Designing a nanobody against a bacterial HicA toxin

The chemical problem at this site was a surface that mixed arginines, a lysine and a glutamate with nonpolar side chains and exposed backbone, so a binder had to accommodate charge and grease close together. The target was a HicA family toxin from a type II toxin-antitoxin system. All structures and binding changes here were computed predictions, not experimental observations.

Target sequence: MAKCRELLARARVQPASVSFDDVCALAECFGFVLARQRGSHRLYKRSGLRVMMNFQPDHGGMAKTYQVRQLLTAVEQLEGGGGR

Starting nanobody: EVQLVESGGGVVQPGGSLRLSCAASGSTAPVKASAWYRQAPGKQRELVALIMDDGSTDSADSVKGRFTISRVNAKDTVYLQMNSLRPEDTALYYCYMRFDSGDSFSKYWGQGTLVTVSS

A model of the two together, with the target as the first chain:
Amino acid sequence: MAKCRELLARARVQPASVSFDDVCALAECFGFVLARQRGSHRLYKRSGLRVMMNFQPDHGGMAKTYQVRQLLTAVEQLEGGGGR
Amino acid sequence: EVQLVESGGGVVQPGGSLRLSCAASGSTAPVKASAWYRQAPGKQRELVALIMDDGSTDSADSVKGRFTISRVNAKDTVYLQMNSLRPEDTALYYCYMRFDSGDSFSKYWGQGTLVTVSS
């Protein structure tokens, strides 16, 4: 079981070294749930946000860095924005 | 250990209604998210409806306007009101809950309750 605070800190410091499984777990920490799986893509949805997170593993099972950054942007909006 | 128990499934005619319920037992943490998923034979499990701890909800396009997710007191019971049922709604319906344990979370699935819509 991954700790959410550890996952968030690691993703913020080194987004390029976040595994695919860890980016999915981090999204779940902030209330995203898996809506659909299509091929290698997992689409995550959170009520209260219009944007969906799309994660696809890179070679070696790592998350794509830009997808990690997209999740971090959404998390920042949740922490600071008050419900968008 | 948390156990999720679904109830309310059954056989219903098209146009009918059912109300699914899911109760959590053994919980020691607040519920962060609750959802209903469904899986028809040969299909992938798909999200039907979602409710967050702040009360916000969302649902799949295929059930919008027909299905409503809700929860009651302490967030340990979640419901799915299913109206205007269609044969394509036939599936095994699973309750899902995610519990927030400070700096971590746990997620649990129910065993499923069968909904059959047929004349």
């Amino acid at each position: 079981m991954a700790k959410c605070r550890e996952l968030l800190a690691r993703a913020r410091v080194q987004p390029a070294s976040v595994s695919f499984d860890d980016v999915c777990a981090l999204a779940e920490c902030f209330g995203f749930v898996l809506a659909r799986q299509r091929g290698s893509h997992r689409l995550y949805k959170r009520s209260g946000l219009r944007v969906m997170m799309n994660f696809q593993p890179d070679h070696g099972g790592m998350a794509k860095t830009y997808q990690v950054r997209q999740l971090l942007t959404a998390v920042e909006q949740l922490e600071g924005g008050g419900g968008r | 250990e948390v156990q999720l128990v679904e109830s309310g499934g059954g056989v219903v005619q098209p146009g009918g209604s059912l109300r699914l319920s899911c109760a959590a037992s053994g919980s020691t943490a607040p519920v962060k998210a609750s959802a209903w998923y469904r899986q028809a034979p040969g299909k992938q499990r798909e999200l039907v409806a979602l409710i967050m701890d702040d009360g916000s909800t969302d649902s799949a396009d295929s059930v919008k306007g027909r299905f409503t997710i809700s929860r009651v007191n302490a967030k340990d019971t979640v419901y799915l009101q299913m109206n205007s049922l269609r044969p394509e709604d036939t599936a095994l319906y699973y309750c899902y809950m995610r519990f927030d344990s400070g700096d971590s979370f746990s997620k649990y699935w129910g065993q499923g309750t069968l909904v059959t819509v047929s004349s």

Numbering is sequential along each chain, not an antibody scheme. Each round substituted binder residues in the baseline, meaning the best design up to then.

Round 1 tried S104Y in CDR3, where the serine grazed target M1 and C4. It likely made the nanobody a looser binder than the baseline. No reliable pose emerged, so the cause was unclear, and the serine stayed.

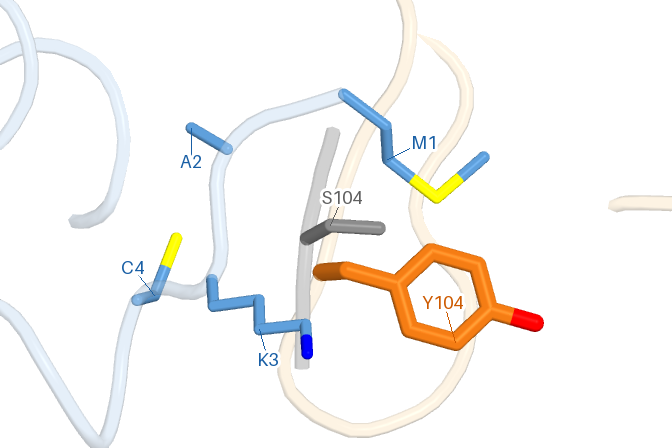
S104Y near target M1, A2, K3 and C4, with the old side chain gray, the new one orange and target residues blue. Here and below, any dashes link polar atoms that lie close in one sampled model; the description keeps to bonds found in a majority of the models.

Round 2 paired S56R and D58R in CDR2. S56 had hydrogen-bonded to target S47, and D58 had formed a salt bridge with target K45. With both in the binder, predicted affinity fell sharply and no dependable pose remained. Two arginines facing a basic loop plausibly brought repulsion, and neither was kept.

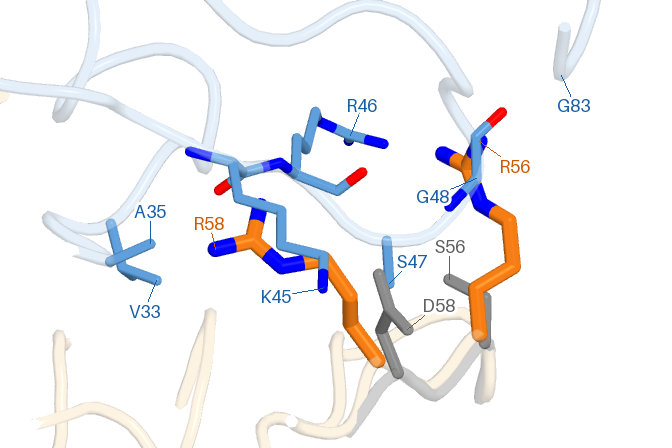
S56R and D58R overlaid on the earlier pose, near target K45, R46 and S47.

Round 3 tested S106Y at a CDR3 serine that brushed target M1. Modelled engagement persisted about unchanged. The tyrosine packed against M1, but binder M52 and R98 lost packing elsewhere, possibly cancelling the benefit. The baseline stood.

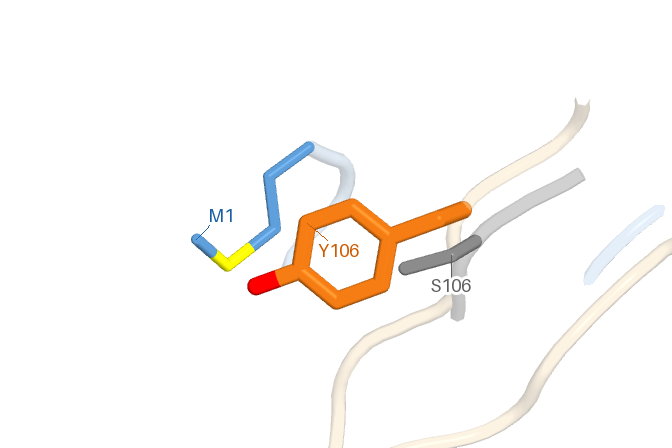
S106Y beside target M1.

Round 4 made M52F in CDR2, where methionine lay against target G31. What this did, basically, was boost predicted binding. The pose shifted, and the ring settled against target V33, K45, R46 and S47, probably because a flat, rigid side chain suited the valine and the hydrocarbon stems of the basic residues. Binder D53 gained a hydrogen bond to target S47 as S56 lost one, while binder D58 and S59 picked up target R36. This became the baseline.

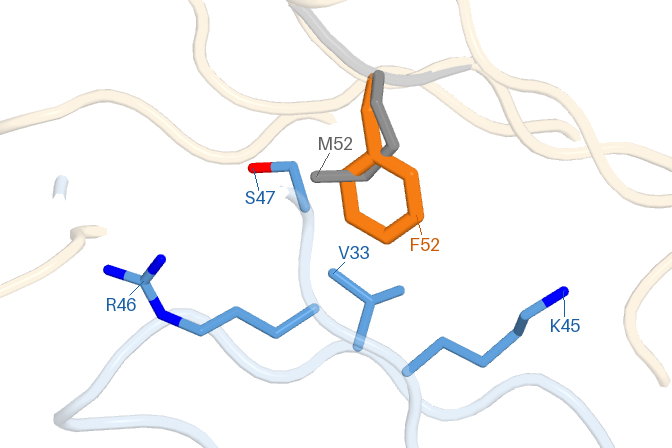
M52F with the old binder overlaid on the new pose, against target V33, K45, R46 and S47.

Round 5 combined A33P in CDR1 with D100S in CDR3. The alanine had skimmed target V33, and the aspartate had paired with target R84. The result was likely a looser binder. The pose moved, proline added little, and serine found no stable partner. Losing the salt bridge may have mattered, though proline could also have distorted CDR1. Both were discarded.

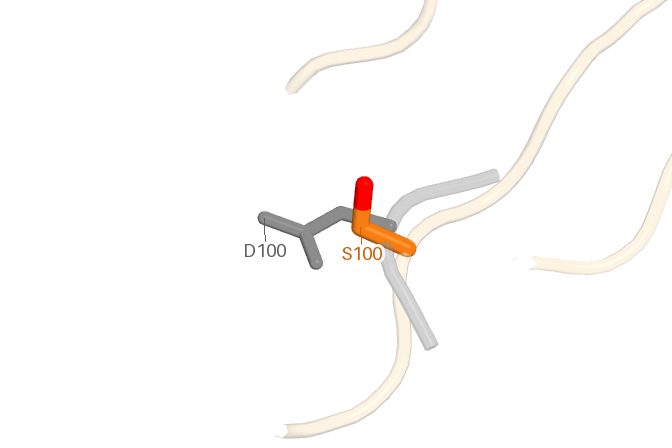
D100S with the old binder overlaid on the new pose and no target residue near enough to draw.

Round 6 put D54T into CDR2, replacing an aspartate at the fringe of target S47 and G48. Computed affinity fell. Threonine hardly reached S47, and binder D100 and F105 lost hold of target R84. The local contacts did not explain that distant effect, and D54 stayed.

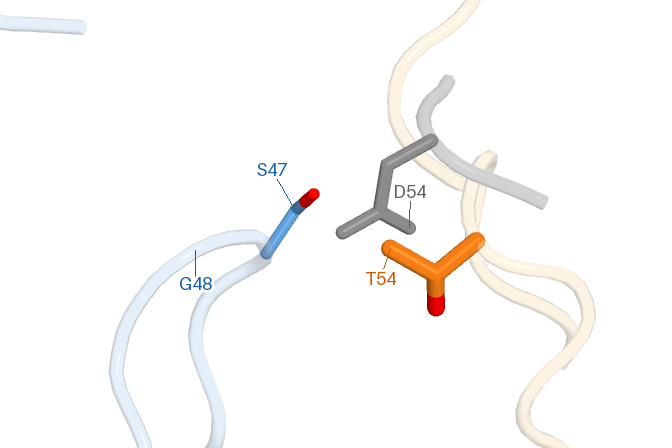
D54T near target S47 and G48.

Round 7 joined D53S and G102L. D53 had hydrogen-bonded to target S47, and the backbone of CDR3's G102 to target R84. Predicted engagement waned greatly, leaving no credible pose. Either the lost charge or bulk in place of glycine could have been responsible, and the pair was dropped.

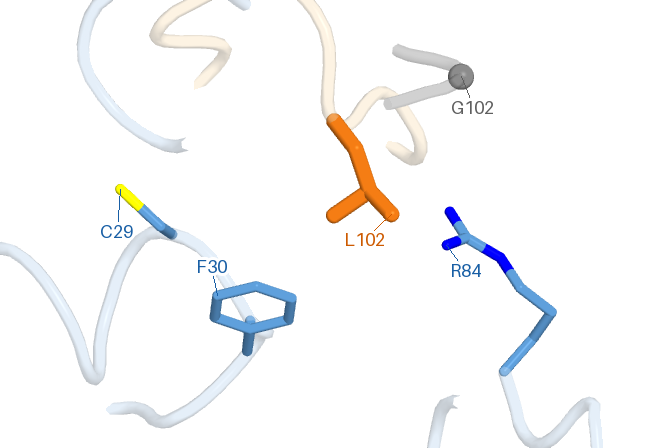
G102L overlaid on the earlier pose, near target C29, F30 and R84.

Round 8 tried F52Y with G102R, changing the ring on target V33 and K45 through S47, and the glycine bonded to target R84. The effect was to reduce modelled binding severely, with no trustworthy pose. A second setback involving G102 hinted that the loop needed glycine's small size or flexibility, but the added hydroxyl might also have hurt. Neither carried forward.

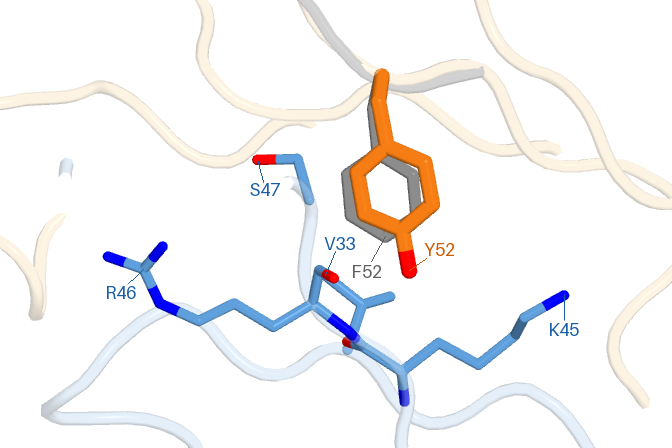
F52Y overlaid on the earlier pose, beside target V33, K45, R46 and S47.

Round 9 brought L50R in CDR2 and R98K in CDR3. The leucine had rested on target V33, and the arginine had hydrogen-bonded to the backbone of target E28 and F32. Together they likely made a far looser binder, which could not be placed reliably. Charge against a valine is costly, and lysine lacks arginine's spread of donors, so either might have contributed. The baseline stood.

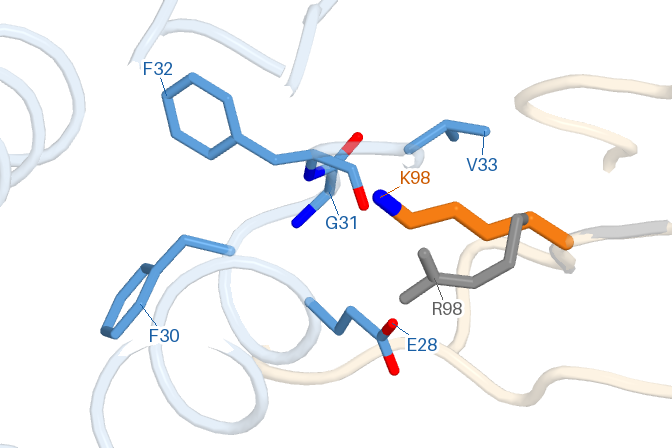
R98K overlaid on the earlier pose, near target E28, G31, F32 and V33.

Round 10 paired D58Y with F105E. D58 had bridged to target R36 and K45, while F105 in CDR3 had covered target F30, G31 and R84. With these in place, expected affinity dropped steeply and the pose became uncertain. Removing an acid from basic partners and putting one on a largely nonpolar patch both looked unfavorable. Neither was retained.

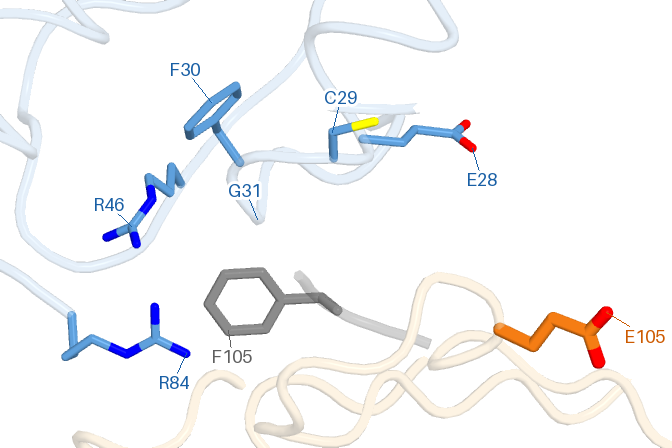
F105E overlaid on the earlier pose, near target E28, F30, G31 and R84.

Round 11 tested K107Y, replacing the CDR3 lysine that formed a salt bridge with target E28. Computed engagement waned dramatically, and no convincing pose survived. As a lone substitution, it suggested that a large neutral ring could not stand in for that charge pair. K107 stayed.

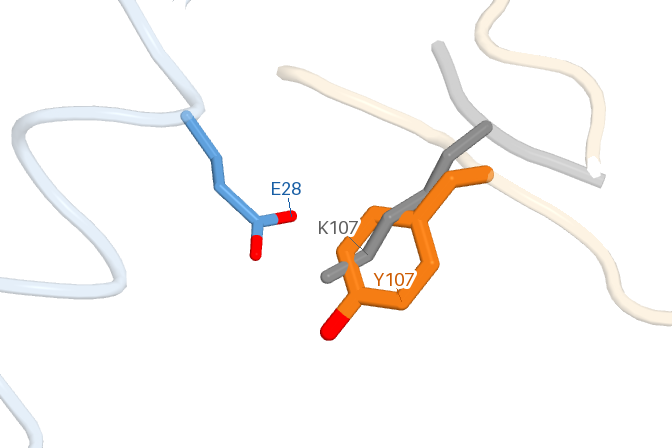
K107Y beside target E28.

Round 12 made D53H and S59T in CDR2. D53 had hydrogen-bonded to target S47, and S59 had used its backbone to bond to target R36. What they did was cut predicted binding heavily, leaving no firm pose. Threonine keeps the same backbone groups, so D53H seemed the likelier cause, though it was not isolated. Both were set aside.

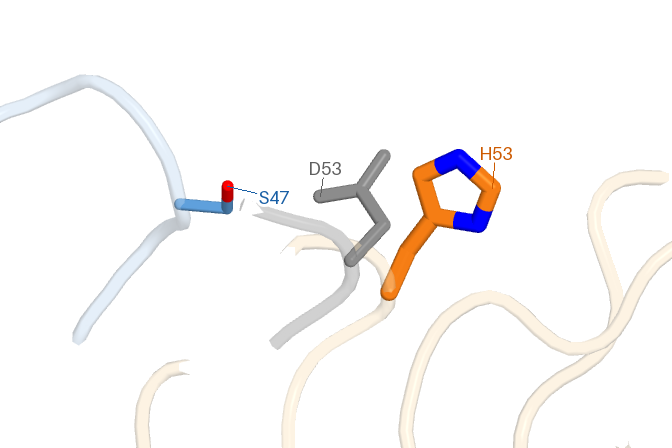
D53H beside target S47.

Round 13 combined R98H and K107H, at the arginine bonded to the backbone of target E28 and F32 and the lysine paired with E28. This likely made a looser binder than the baseline. Both histidines hydrogen-bonded to E28, but the salt bridge and the F32 bond disappeared. Short, mostly neutral histidine was probably only a partial substitute, and the originals stayed.

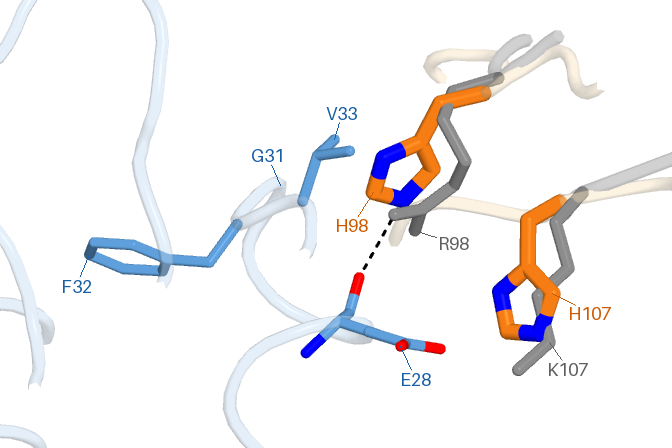
R98H and K107H near target E28, G31, F32 and V33.

Round 14 tried D53N at the aspartate hydrogen-bonded to target S47. With it in the binder, modelled affinity plunged and no reliable pose was found. Asparagine has nearly the same shape and can still hydrogen-bond, so the negative charge near the target's basic loop was probably what counted. That also fitted the serine and histidine variants. D53 remained.

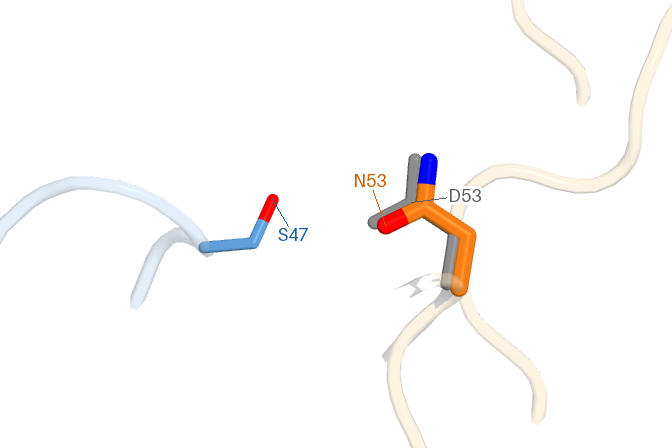
D53N overlaid on the earlier pose, beside target S47.

Round 15 joined K32E in CDR1 with D58W. K32 had sat near the like-charged target R46 and bonded to the backbone of target R84, while D58 had paired with target R36 and K45. Predicted engagement waned sharply, without a dependable pose. Every variant replacing D58 had fared badly, pointing to its charge, although each carried another substitution. The baseline held.

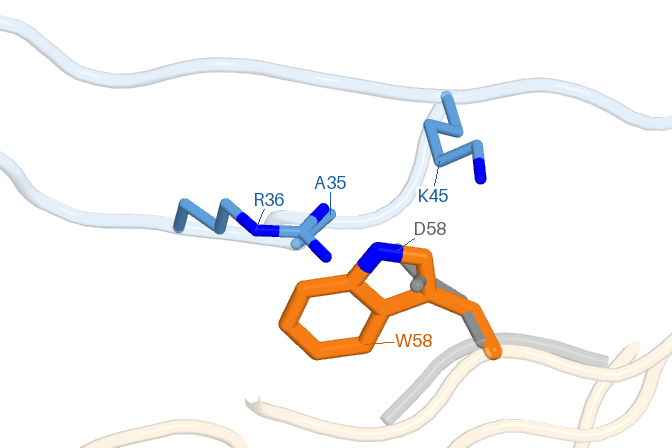
D58W overlaid on the earlier pose, near target A35, R36 and K45.

Round 16 tested S104T, where serine now lightly touched target M1, C29 and R84. Basically, it left computed binding as it was. Threonine hydrogen-bonded to the backbone of C29, apparently too little to matter, and was not adopted.

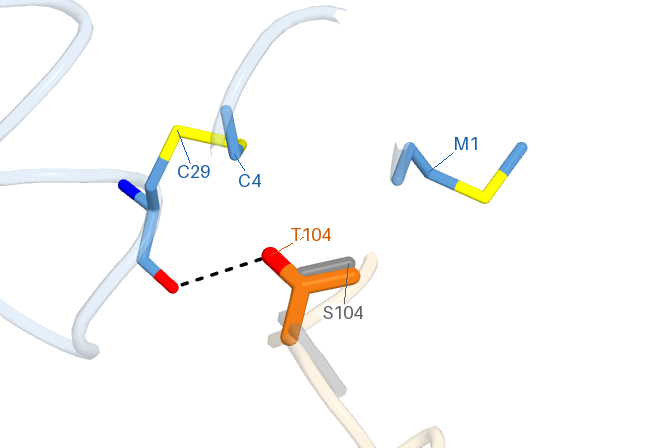
S104T near target M1, C4 and C29.

Round 17 combined K32F with S104Y, replacing the lysine near target R46 and R84 and the serine skirting target M1, C29 and R84. The pair likely made a far tighter binder and became the baseline. Binder F32 packed on target G31 and R46, removing the like-charge pairing, and Y104 spread across target M1, C4, R5, C29 and F30. Binder F105 gained a backbone hydrogen bond with target C29, while D53 lost its bond to target S47. Since S104Y alone had been unfavorable in round 1, it may have needed the pose that came with M52F, help from K32F, or both. The credit could not be divided.

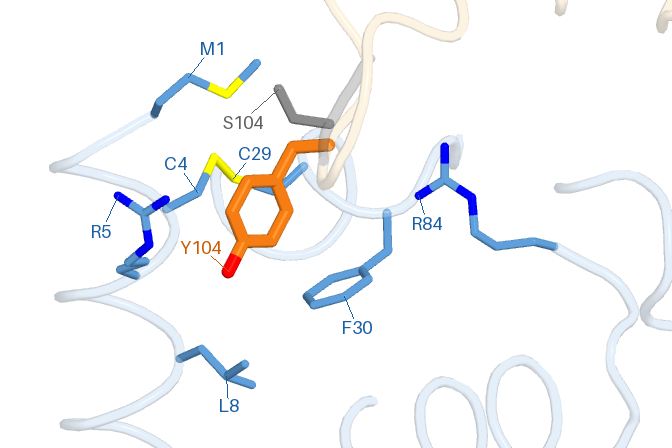
S104Y among target M1, C4, R5, L8, C29, F30 and R84.

That design, carrying K32F, M52F and S104Y, was the best overall. It was predicted to bind far better than the start, with moderate confidence in its interface.

Final nanobody: EVQLVESGGGVVQPGGSLRLSCAASGSTAPVFASAWYRQAPGKQRELVALIFDDGSTDSADSVKGRFTISRVNAKDTVYLQMNSLRPEDTALYYCYMRFDSGDYFSKYWGQGTLVTVSS

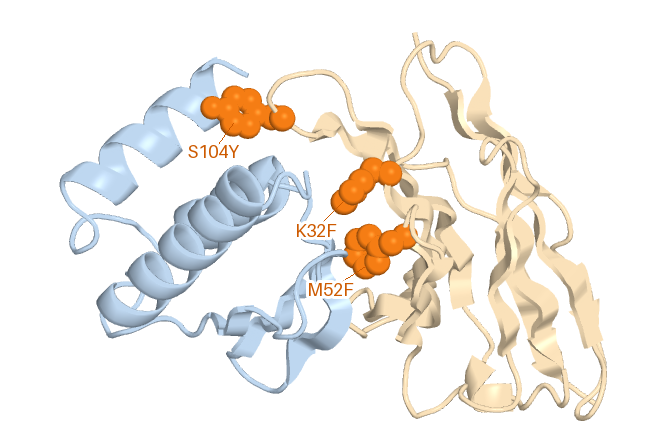
The final complex, with the target pale blue, the binder pale orange and side chains that differ from the start as orange spheres.

For this target, the predictions favored aromatic packing supported by complementary charges. Phenylalanine at binder position 52, against target V33 and K45 through S47, was the one gain shown in isolation. Binder F32 beside target R46 and Y104 on the target's helices were favored together, with L50 and F105 supplying further nonpolar contact.

Among the binder's charged residues, the clearest cases were an acid at 53 and lysine at 107, the latter facing target E28. D54 also did better than threonine. Less direct evidence supported D58 for target R36, D100 for target R84, R98 for the backbone of target E28 and F32, and glycine at 102. The predictions argued against adding positive charge to CDR2, removing its acids, or trading salt bridges for bulky rings.